The binder covered a broad surface of the bifunctional adenosylcobalamin biosynthesis protein from Rhodospirillales, where hydrophobic helix faces were bordered by loops and charged side chains. The starting design was a three-helix minibinder of 65 residues. Nothing was measured in a lab: all structures were predicted, and every outcome was computed from them.

Target sequence: MSPPIRNDAVTSLARSTLILGGARSGKSLFAENMFEQYEQKTYLATALARDNEMKKRIQIHQARRNSKWKTVEESIDIANVISSHSKKNCPILIDCLTFWAMNLLSNGCNHKKEVKRLLDTLQESAGPVVLVSNEIGLGVIPENELSRRFVDLQGEINQAVAQASDCVILVAAGLPIMMKPNE

Starting binder sequence: MEKKLSPEEIEEIMYFIARHQFGPDPDDYDTPEGKEFAELFEAAIDYFDENGEMSPLMAVISAFR

Folding the sequences together gives this model.
């Protein structure tokens, strides 16, 4: 029986951690700060601009150009990146499941298959994996059928990943709330 | 879900995600950050319309998250 992970300290990362938050919740900064003590760490970007012109315009606004992070770009097969890059002392930050869901939907992927591959990989990862995702269920209810399908997919992914993860944290107003473990 | 989304469908969802992040209308943002987001997002929409590439839209949203 292990005590729950404390909000203020991370002595070590759990094997899997899902971080949820709304827009401007501070969830991405919170997630990055969990990696502070690691000398090697991988940032898996599910949404990066590939065009050099647009990339340069966007880079001015990115606050976190961190040379300690090894950046890997993958829009769909994130399970493969985990398998090939995860090491005990090299945790992976996946930013984010929201755009991963959009990539799956827009490309007509079998999301149930891709989610299963991710969950299986999380259970076997050699090192810690932290995944960031939007909590959009508290937002505006879409009146558009397509946006509703996206929200439903994001919700399914969040539920599946939360169930498989060892730790689930909701970040609201920059403050973490431990959702799992809760007992 | 095995069928790809049309460009119009992609834009619809991308606007939904942007509104969820920055409120119902990006053009209503009165802060320097909000104005800059709206300008970059518009540029990314133009790029998508011309090239069919969705990743700049996602990248703009991510940069201001």
């Amino acid at each position: 029986m292990s005590p729950p992970i404390r909000n203020d300290a991370v002595t070590s990362l759990a094997r899997s951690t899902l971080i949820l938050g709304g827009a401007r919740s501070g969830k991405s900064l919170f997630a990055e700060n969990m990696f502070e003590q690691y000398e090697q760490k991988t940032y898996l970007a599910t949404a990066l601009a590939r065009d050099n012109e647009m990339k340069k315009r966007i880079q001015i606004h990115q606050a976190r150009r961190n040379s300690k992070w090894k950046t890997v770009e993958e829009s769909i097969d994130i399970a493969n990146v985990i398998s090939s890059h995860s090491k005990k002392n090299c945790p992976i930050l996946i930013d984010c499941l929201t755009f991963w869901a959009m990539n799956l939907l827009s490309n007509g992927c079998n999301h149930k298959k891709e989610v299963k591959r991710l969950l299986d990989t999380l259970q076997e990862s050699a090192g810690p994996v932290v995944l960031v995702s939007n909590e959009i269920g508290l937002g505006v209810i879409p009146e558009n059928e397509l946006s509703r399908r996206f929200v439903d997919l994001q919700g399914e992914i969040n539920q599946a990943v939360a169930q498989a993860s060892d730790c689930v944290i909701l970040v609201a107003a920059g403050l973490p709330i431990m959702m799992k473990p809760n007992e | 879900m095995e069928k790809k989304l049309s460009p119009e469908e992609i834009e619809e969802i991308m606007y939904f995600i942007a509104r969820h992040q920055f409120g119902p209308d990006p053009d209503d943002y009165d802060t320097p950050e909000g104005k800059e987001f709206a300008e970059l997002f518009e540029a990314a929409i133009d790029y998508f319309d011309e090239n069919g590439e969705m990743s700049p839209l996602m990248a703009v949203i991510s940069a201001f998250r």

## Candidate 1

Changing I to V at position 13, F to N at position 22 and R to K at position 65 ranked far lower than the start, which remained the working design. Binder I13 had rested on target M102, L146 and F150, binder F22 had grazed target R24, and binder R65 had paired with target D95. No reliable complex was predicted, so the contacts could not identify the cause.

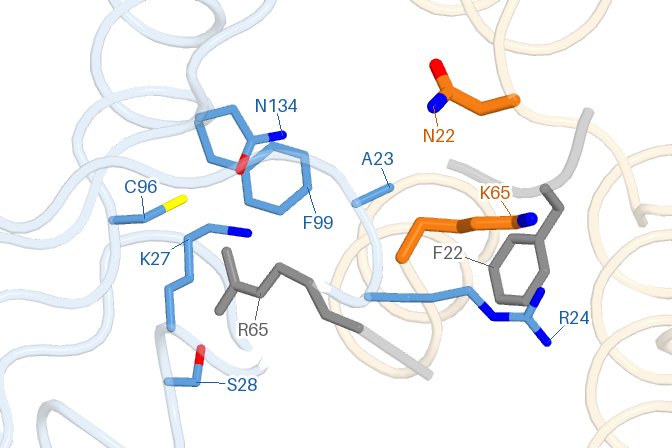
R to K at 65 and F to N at 22, laid onto the earlier pose near target R24, K27 and F99, with old side chains gray, new ones orange and target residues blue. Dashes in these pictures mark polar contacts in a single prediction; a bond that most other predictions lack is treated as absent in the text.

## Candidate 2

K to P at position 4, Q to A at position 21 and R to Q at position 65 were together computed to be favorable, and all were kept. Binder R65 had bridged to target D95 but also lay near the positive target K27. Glutamine hydrogen-bonded to K27 instead, plausibly relieving repulsion. The other two positions kept their contacts, and no change was tested alone.

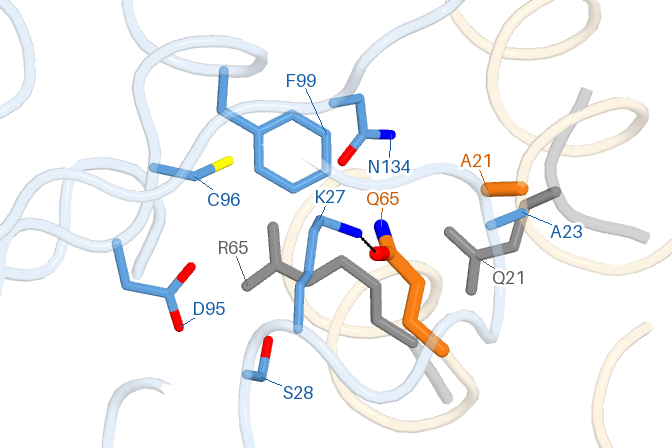
R to Q at 65 and Q to A at 21, with target A23, K27 and D95.

## Candidate 3

With M to S at position 1, H to R at position 20, E to D at position 53 and M to H at position 54, the binder ranked higher and became the working design. Binder D53 formed a salt bridge with target R50, and binder E2 gained a backbone hydrogen bond to target G108. These gains may have outweighed the looser contact of binder R20 with target V140 and binder H54 with target M102, and the loss of binder Q65's bond to target K27.

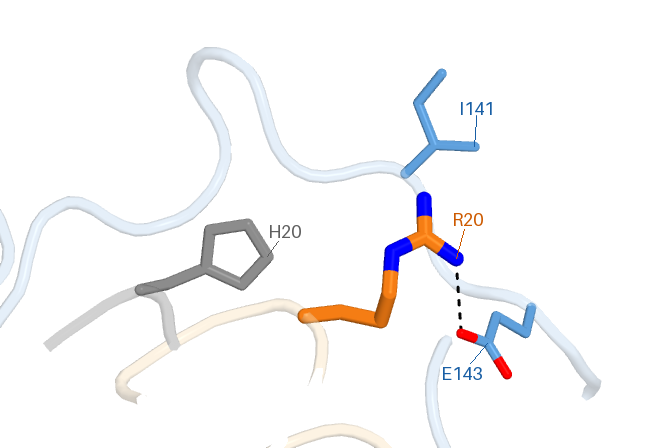
H to R at 20 near target I141 and E143, with the old binder laid onto the new pose.

## Candidate 4

I to V at position 13, Y to F at position 15 and Q to M at position 65 left the ranking about level and were not kept. Valine reached the same hydrophobic partners as isoleucine, and position 15 had no consistent target contact. Binder M65 traded a hydrogen bond to target N134 for packing against target F99 and N134 and a backbone bond to target R24, apparently an even exchange.

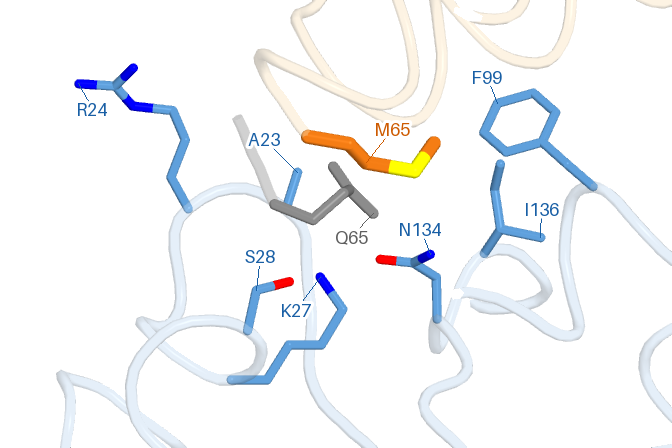
Q to M at 65, with target R24, F99 and N134.

## Candidate 5

E to A at position 36 made little computed difference, and the glutamate stayed. It had hydrogen-bonded to and leaned against target H61, which alanine only brushed. That polar contact evidently contributed little at this stage.

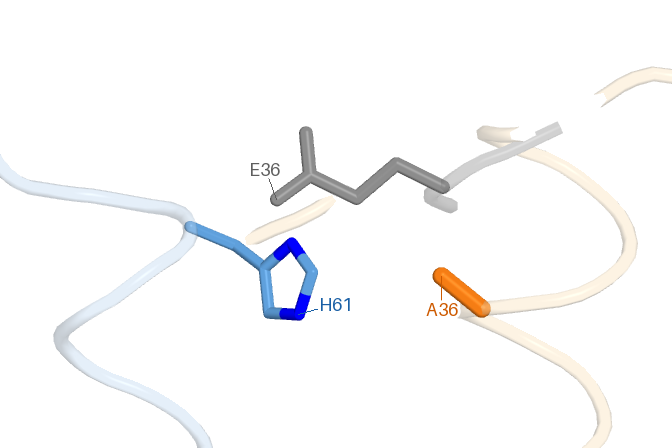
E to A at 36, with target H61.

## Candidate 6

The combination of Y to N at position 47, S to R at position 62 and F to T at position 64 ranked much lower and was dropped. Removing the aromatic rings cost contacts with target D51 and H61. Binder R62 reached target A45, A49 and E73, whereas serine had sat against target F99, and the binder shifted. Its new salt bridge to E73 apparently could not offset the disturbed packing.

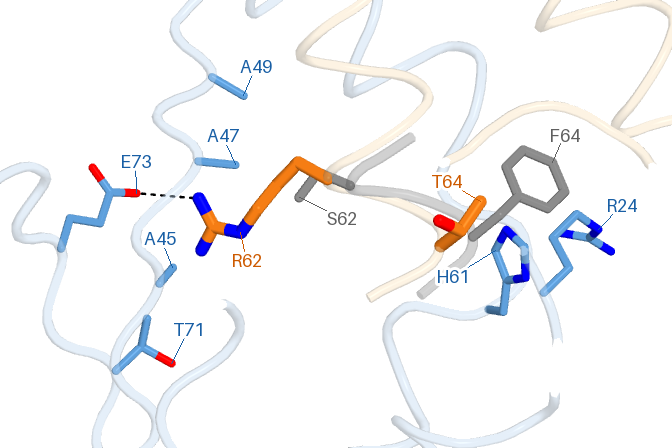
S to R at 62 and F to T at 64 near target R24, H61 and E73, with the old binder laid onto the new pose.

## Candidate 7

D to A at position 28, P to A at position 56 and A to L at position 59 were computed to be strongly unfavorable, and none was kept. Position 28 lay off the interface. Binder A56 lost proline's contact with target A49, while binder L59 exchanged target L48 for I58. Binder D53 and S55 both let go of target R50, suggesting a weaker hold on that loop.

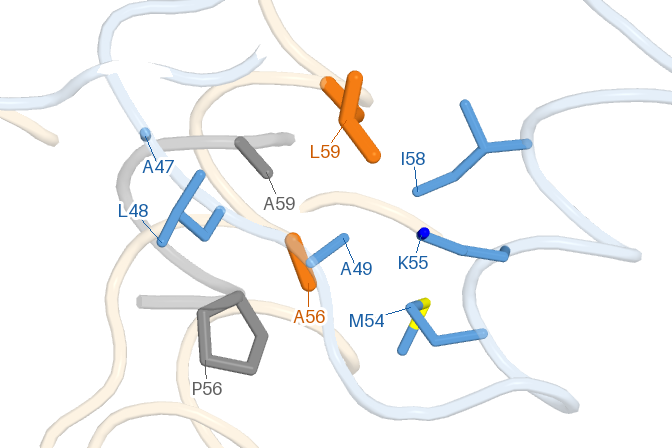
A to L at 59 and P to A at 56, with target L48, A49 and I58.

## Candidate 8

A to Q at position 59 ranked higher and was carried forward. Alanine had simply touched target L48 and A49. Glutamine lay along target L48, K55 and I58, hydrogen-bonded to the backbone of target A49 and K55, and made a backbone-to-backbone bond with target A47. Its amide probably suited this site because it could satisfy exposed backbone groups, which alanine and leucine side chains cannot.

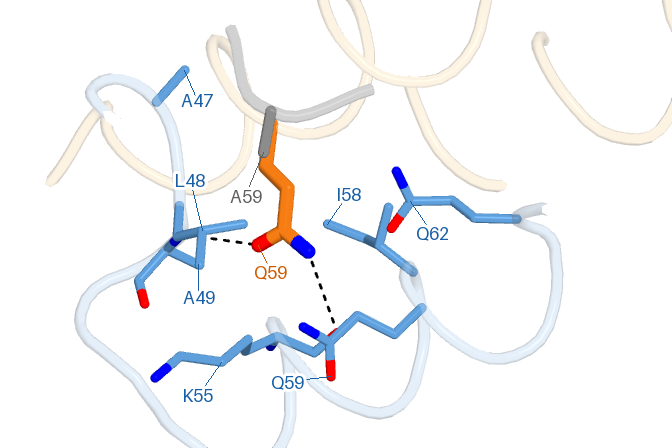
A to Q at 59, with target A47, L48, A49, K55 and I58.

## Candidate 9

Changing L to H at position 5 sent the ranking sharply lower, so leucine stayed. It had nestled against target L105 and S106, with a backbone hydrogen bond to S106. Histidine lost these contacts and lay against target L146, while binder P4 and I10 lost target N107 and S106. The leucine likely anchored the binder's N-terminal loop in a way the polar ring could not.

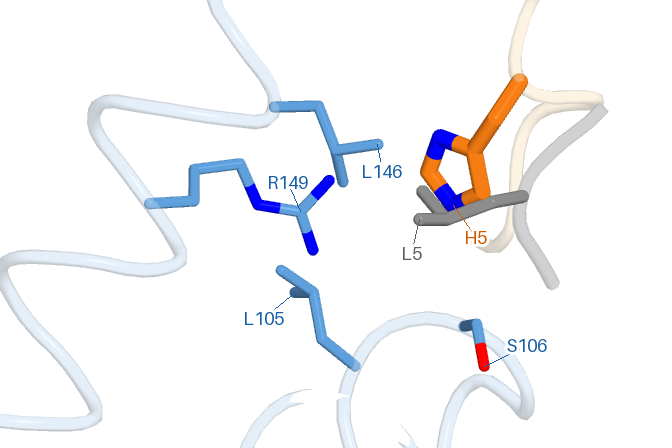
L to H at 5, with target L105, S106 and L146.

## Candidate 10

I to A at position 10 was computed to be highly unfavorable and was set aside. Isoleucine had covered target M102 and S106, but alanine scarcely reached S106. Binder I17 gained contact with target M102, while binder E12 lost its packing against target N144. In this sequence context, the missing hydrophobic bulk seems to have gone uncompensated.

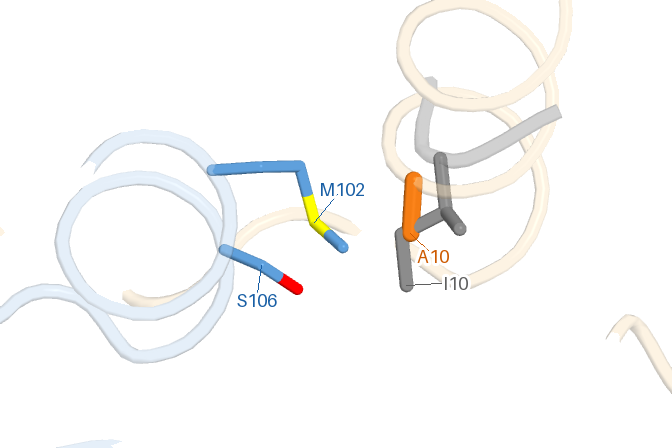
I to A at 10, with target M102 and S106.

## Candidate 11

M to D at position 14, R to W at position 20 and S to G at position 55 ranked far lower and were discarded. No dependable binding arrangement emerged. Binder M14 had touched target M102, binder R20 had hydrogen-bonded to the backbone of target I136 and V140, and binder S55 to that of target R50. A charge beside methionine or the removal of those polar side chains could each have hurt.

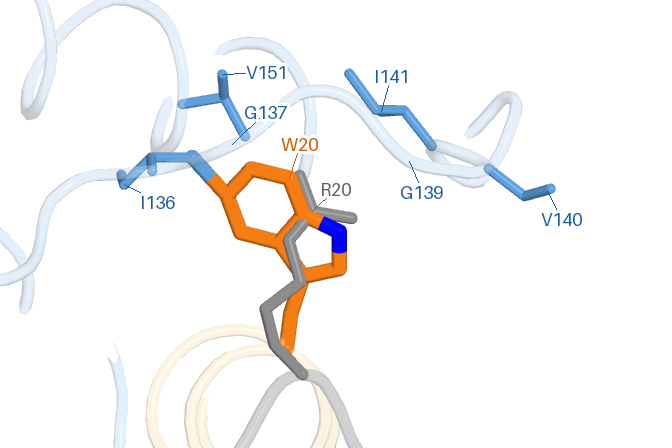
R to W at 20, with target I136, G139 and V140.

## Candidate 12

E to G at position 2, I to A at position 10 and P to L at position 24 were jointly computed to be favorable, giving a new working design. Binder G2 gave up a salt bridge with target R149 and made a backbone hydrogen bond to target G108. Binder L24 lightly touched target R24. Binder A10 again made little contact, but this time binder L5 reached target M102. That repacking may explain why a change so costly alone was tolerated here.

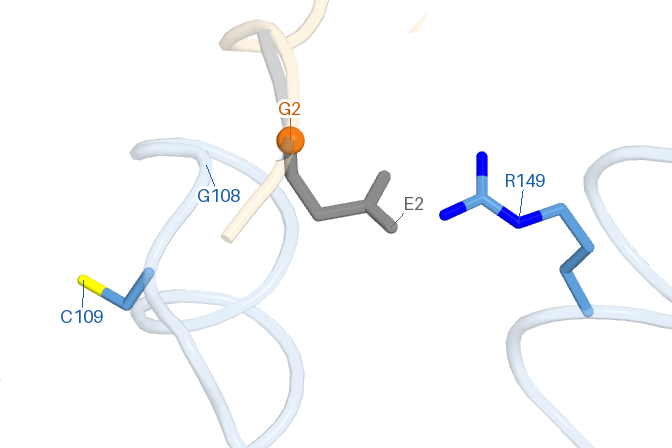
E to G at 2, with target G108, C109 and R149.

## Candidate 13

A candidate carrying K to R at position 3, M to L at position 58 and S to A at position 62 ranked lower and was not adopted. Binder M58 had spanned target A47, F99, M102 and N103, whereas leucine reached only A47 and F99. Binder A62 gained contact with target F99, and position 3 stayed peripheral. Binder L5 also left target M102, and binder E36 and E39 lost their salt bridges to target R57, so several losses may have contributed.

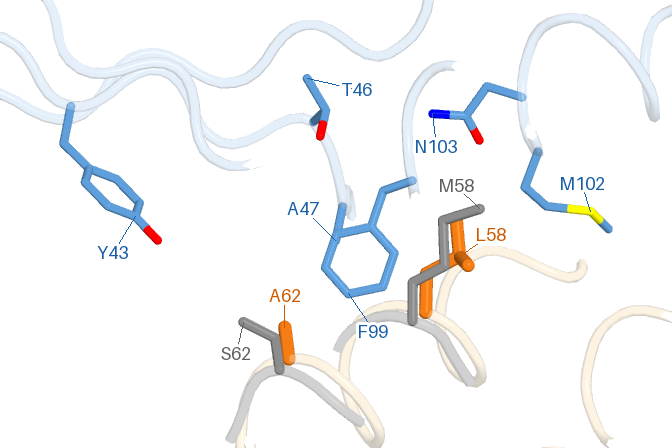
M to L at 58 and S to A at 62, with target A47, F99, M102 and N103.

## Candidate 14

P to E at position 4, E to D at positions 12 and 36, and A to S at position 43 were computed to be unfavorable and left behind. Binder E4 still touched target N107. The aspartates, perhaps too short, lost the hydrogen bond to target N144 and the salt bridge to target R57, respectively. Binder S43 hydrogen-bonded to target R57, but both it and binder A44 lost contact with target M54.

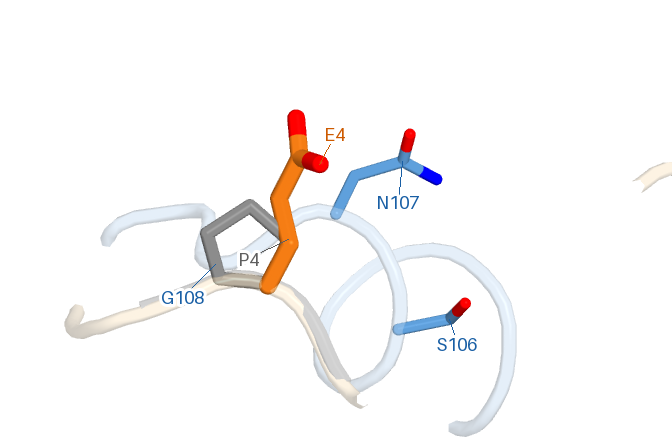
P to E at 4, with target S106, N107 and G108.

## Candidate 15

Changing I to V at position 13, L to D at position 40 and M to L at position 58 ranked lower, leaving the working design unchanged. Binder V13 kept its partners. Binder D40 bonded to target R57 and H61 but lost leucine's contact with target M54, and the bridges from binder E36 and E39 to target R57 disappeared. Binder L58 again missed target N103, suggesting that methionine's flexible reach fitted better, though that change was never isolated.

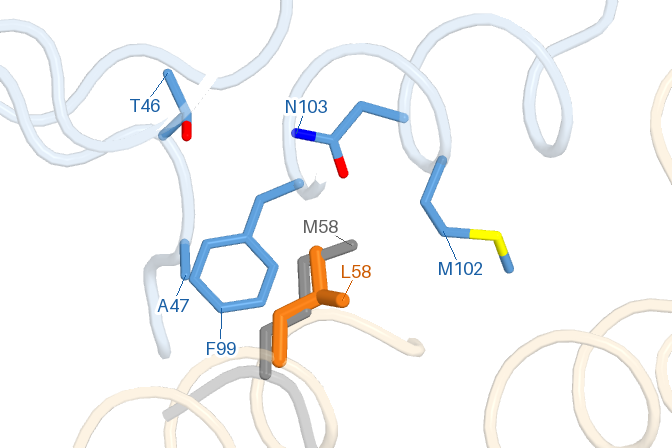
M to L at 58, with target A47, F99, M102 and N103.

## The final design

The best design was candidate 12, which accumulated the changes of candidates 2, 3, 8 and 12. It ranked far higher than the start, with a confidently predicted interface.

Final binder sequence: SGKPLSPEEAEEIMYFIARRAFGLDPDDYDTPEGKEFAELFEAAIDYFDENGDHSPLMQVISAFQ

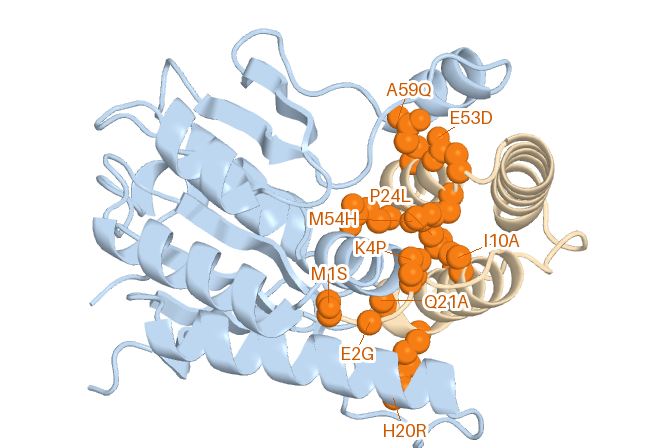
The whole final complex, with the target pale blue, the binder pale orange and side chains that differ from the start as orange spheres.

## What the predictions favored

The predictions favored hydrophobic cover over target F99, M102, L146 and F150, supplied by binder I13, M14, F16, I17, F22, M58 and I61. Valine appeared tolerable at 13. The clearest single-change evidence supported leucine at 5, against target L105 and S106, and glutamine at 59, bonding to the backbone around target A49.

Around that core, the favored design placed binder R20 against the backbone of target I136 and V140, binder D53 and S55 against target R50, and a neutral glutamine at 65 near target K27 and S28. Binder glutamates met target N144 from position 12 and target R57 from positions 36 and 39. Binder L40, A43, A44 and Y47 covered target M54, and binder F64 lay against target H61. These preferences rested on grouped changes or modelled contacts alone.

The predictions argued against histidine at 5, and against alanine at 10 without accompanying changes. More tentatively, they disfavored leucine at 58, aspartate at 14 or 40, tryptophan at 20, arginine at 62, and removal of the rings at 22, 47 and 64.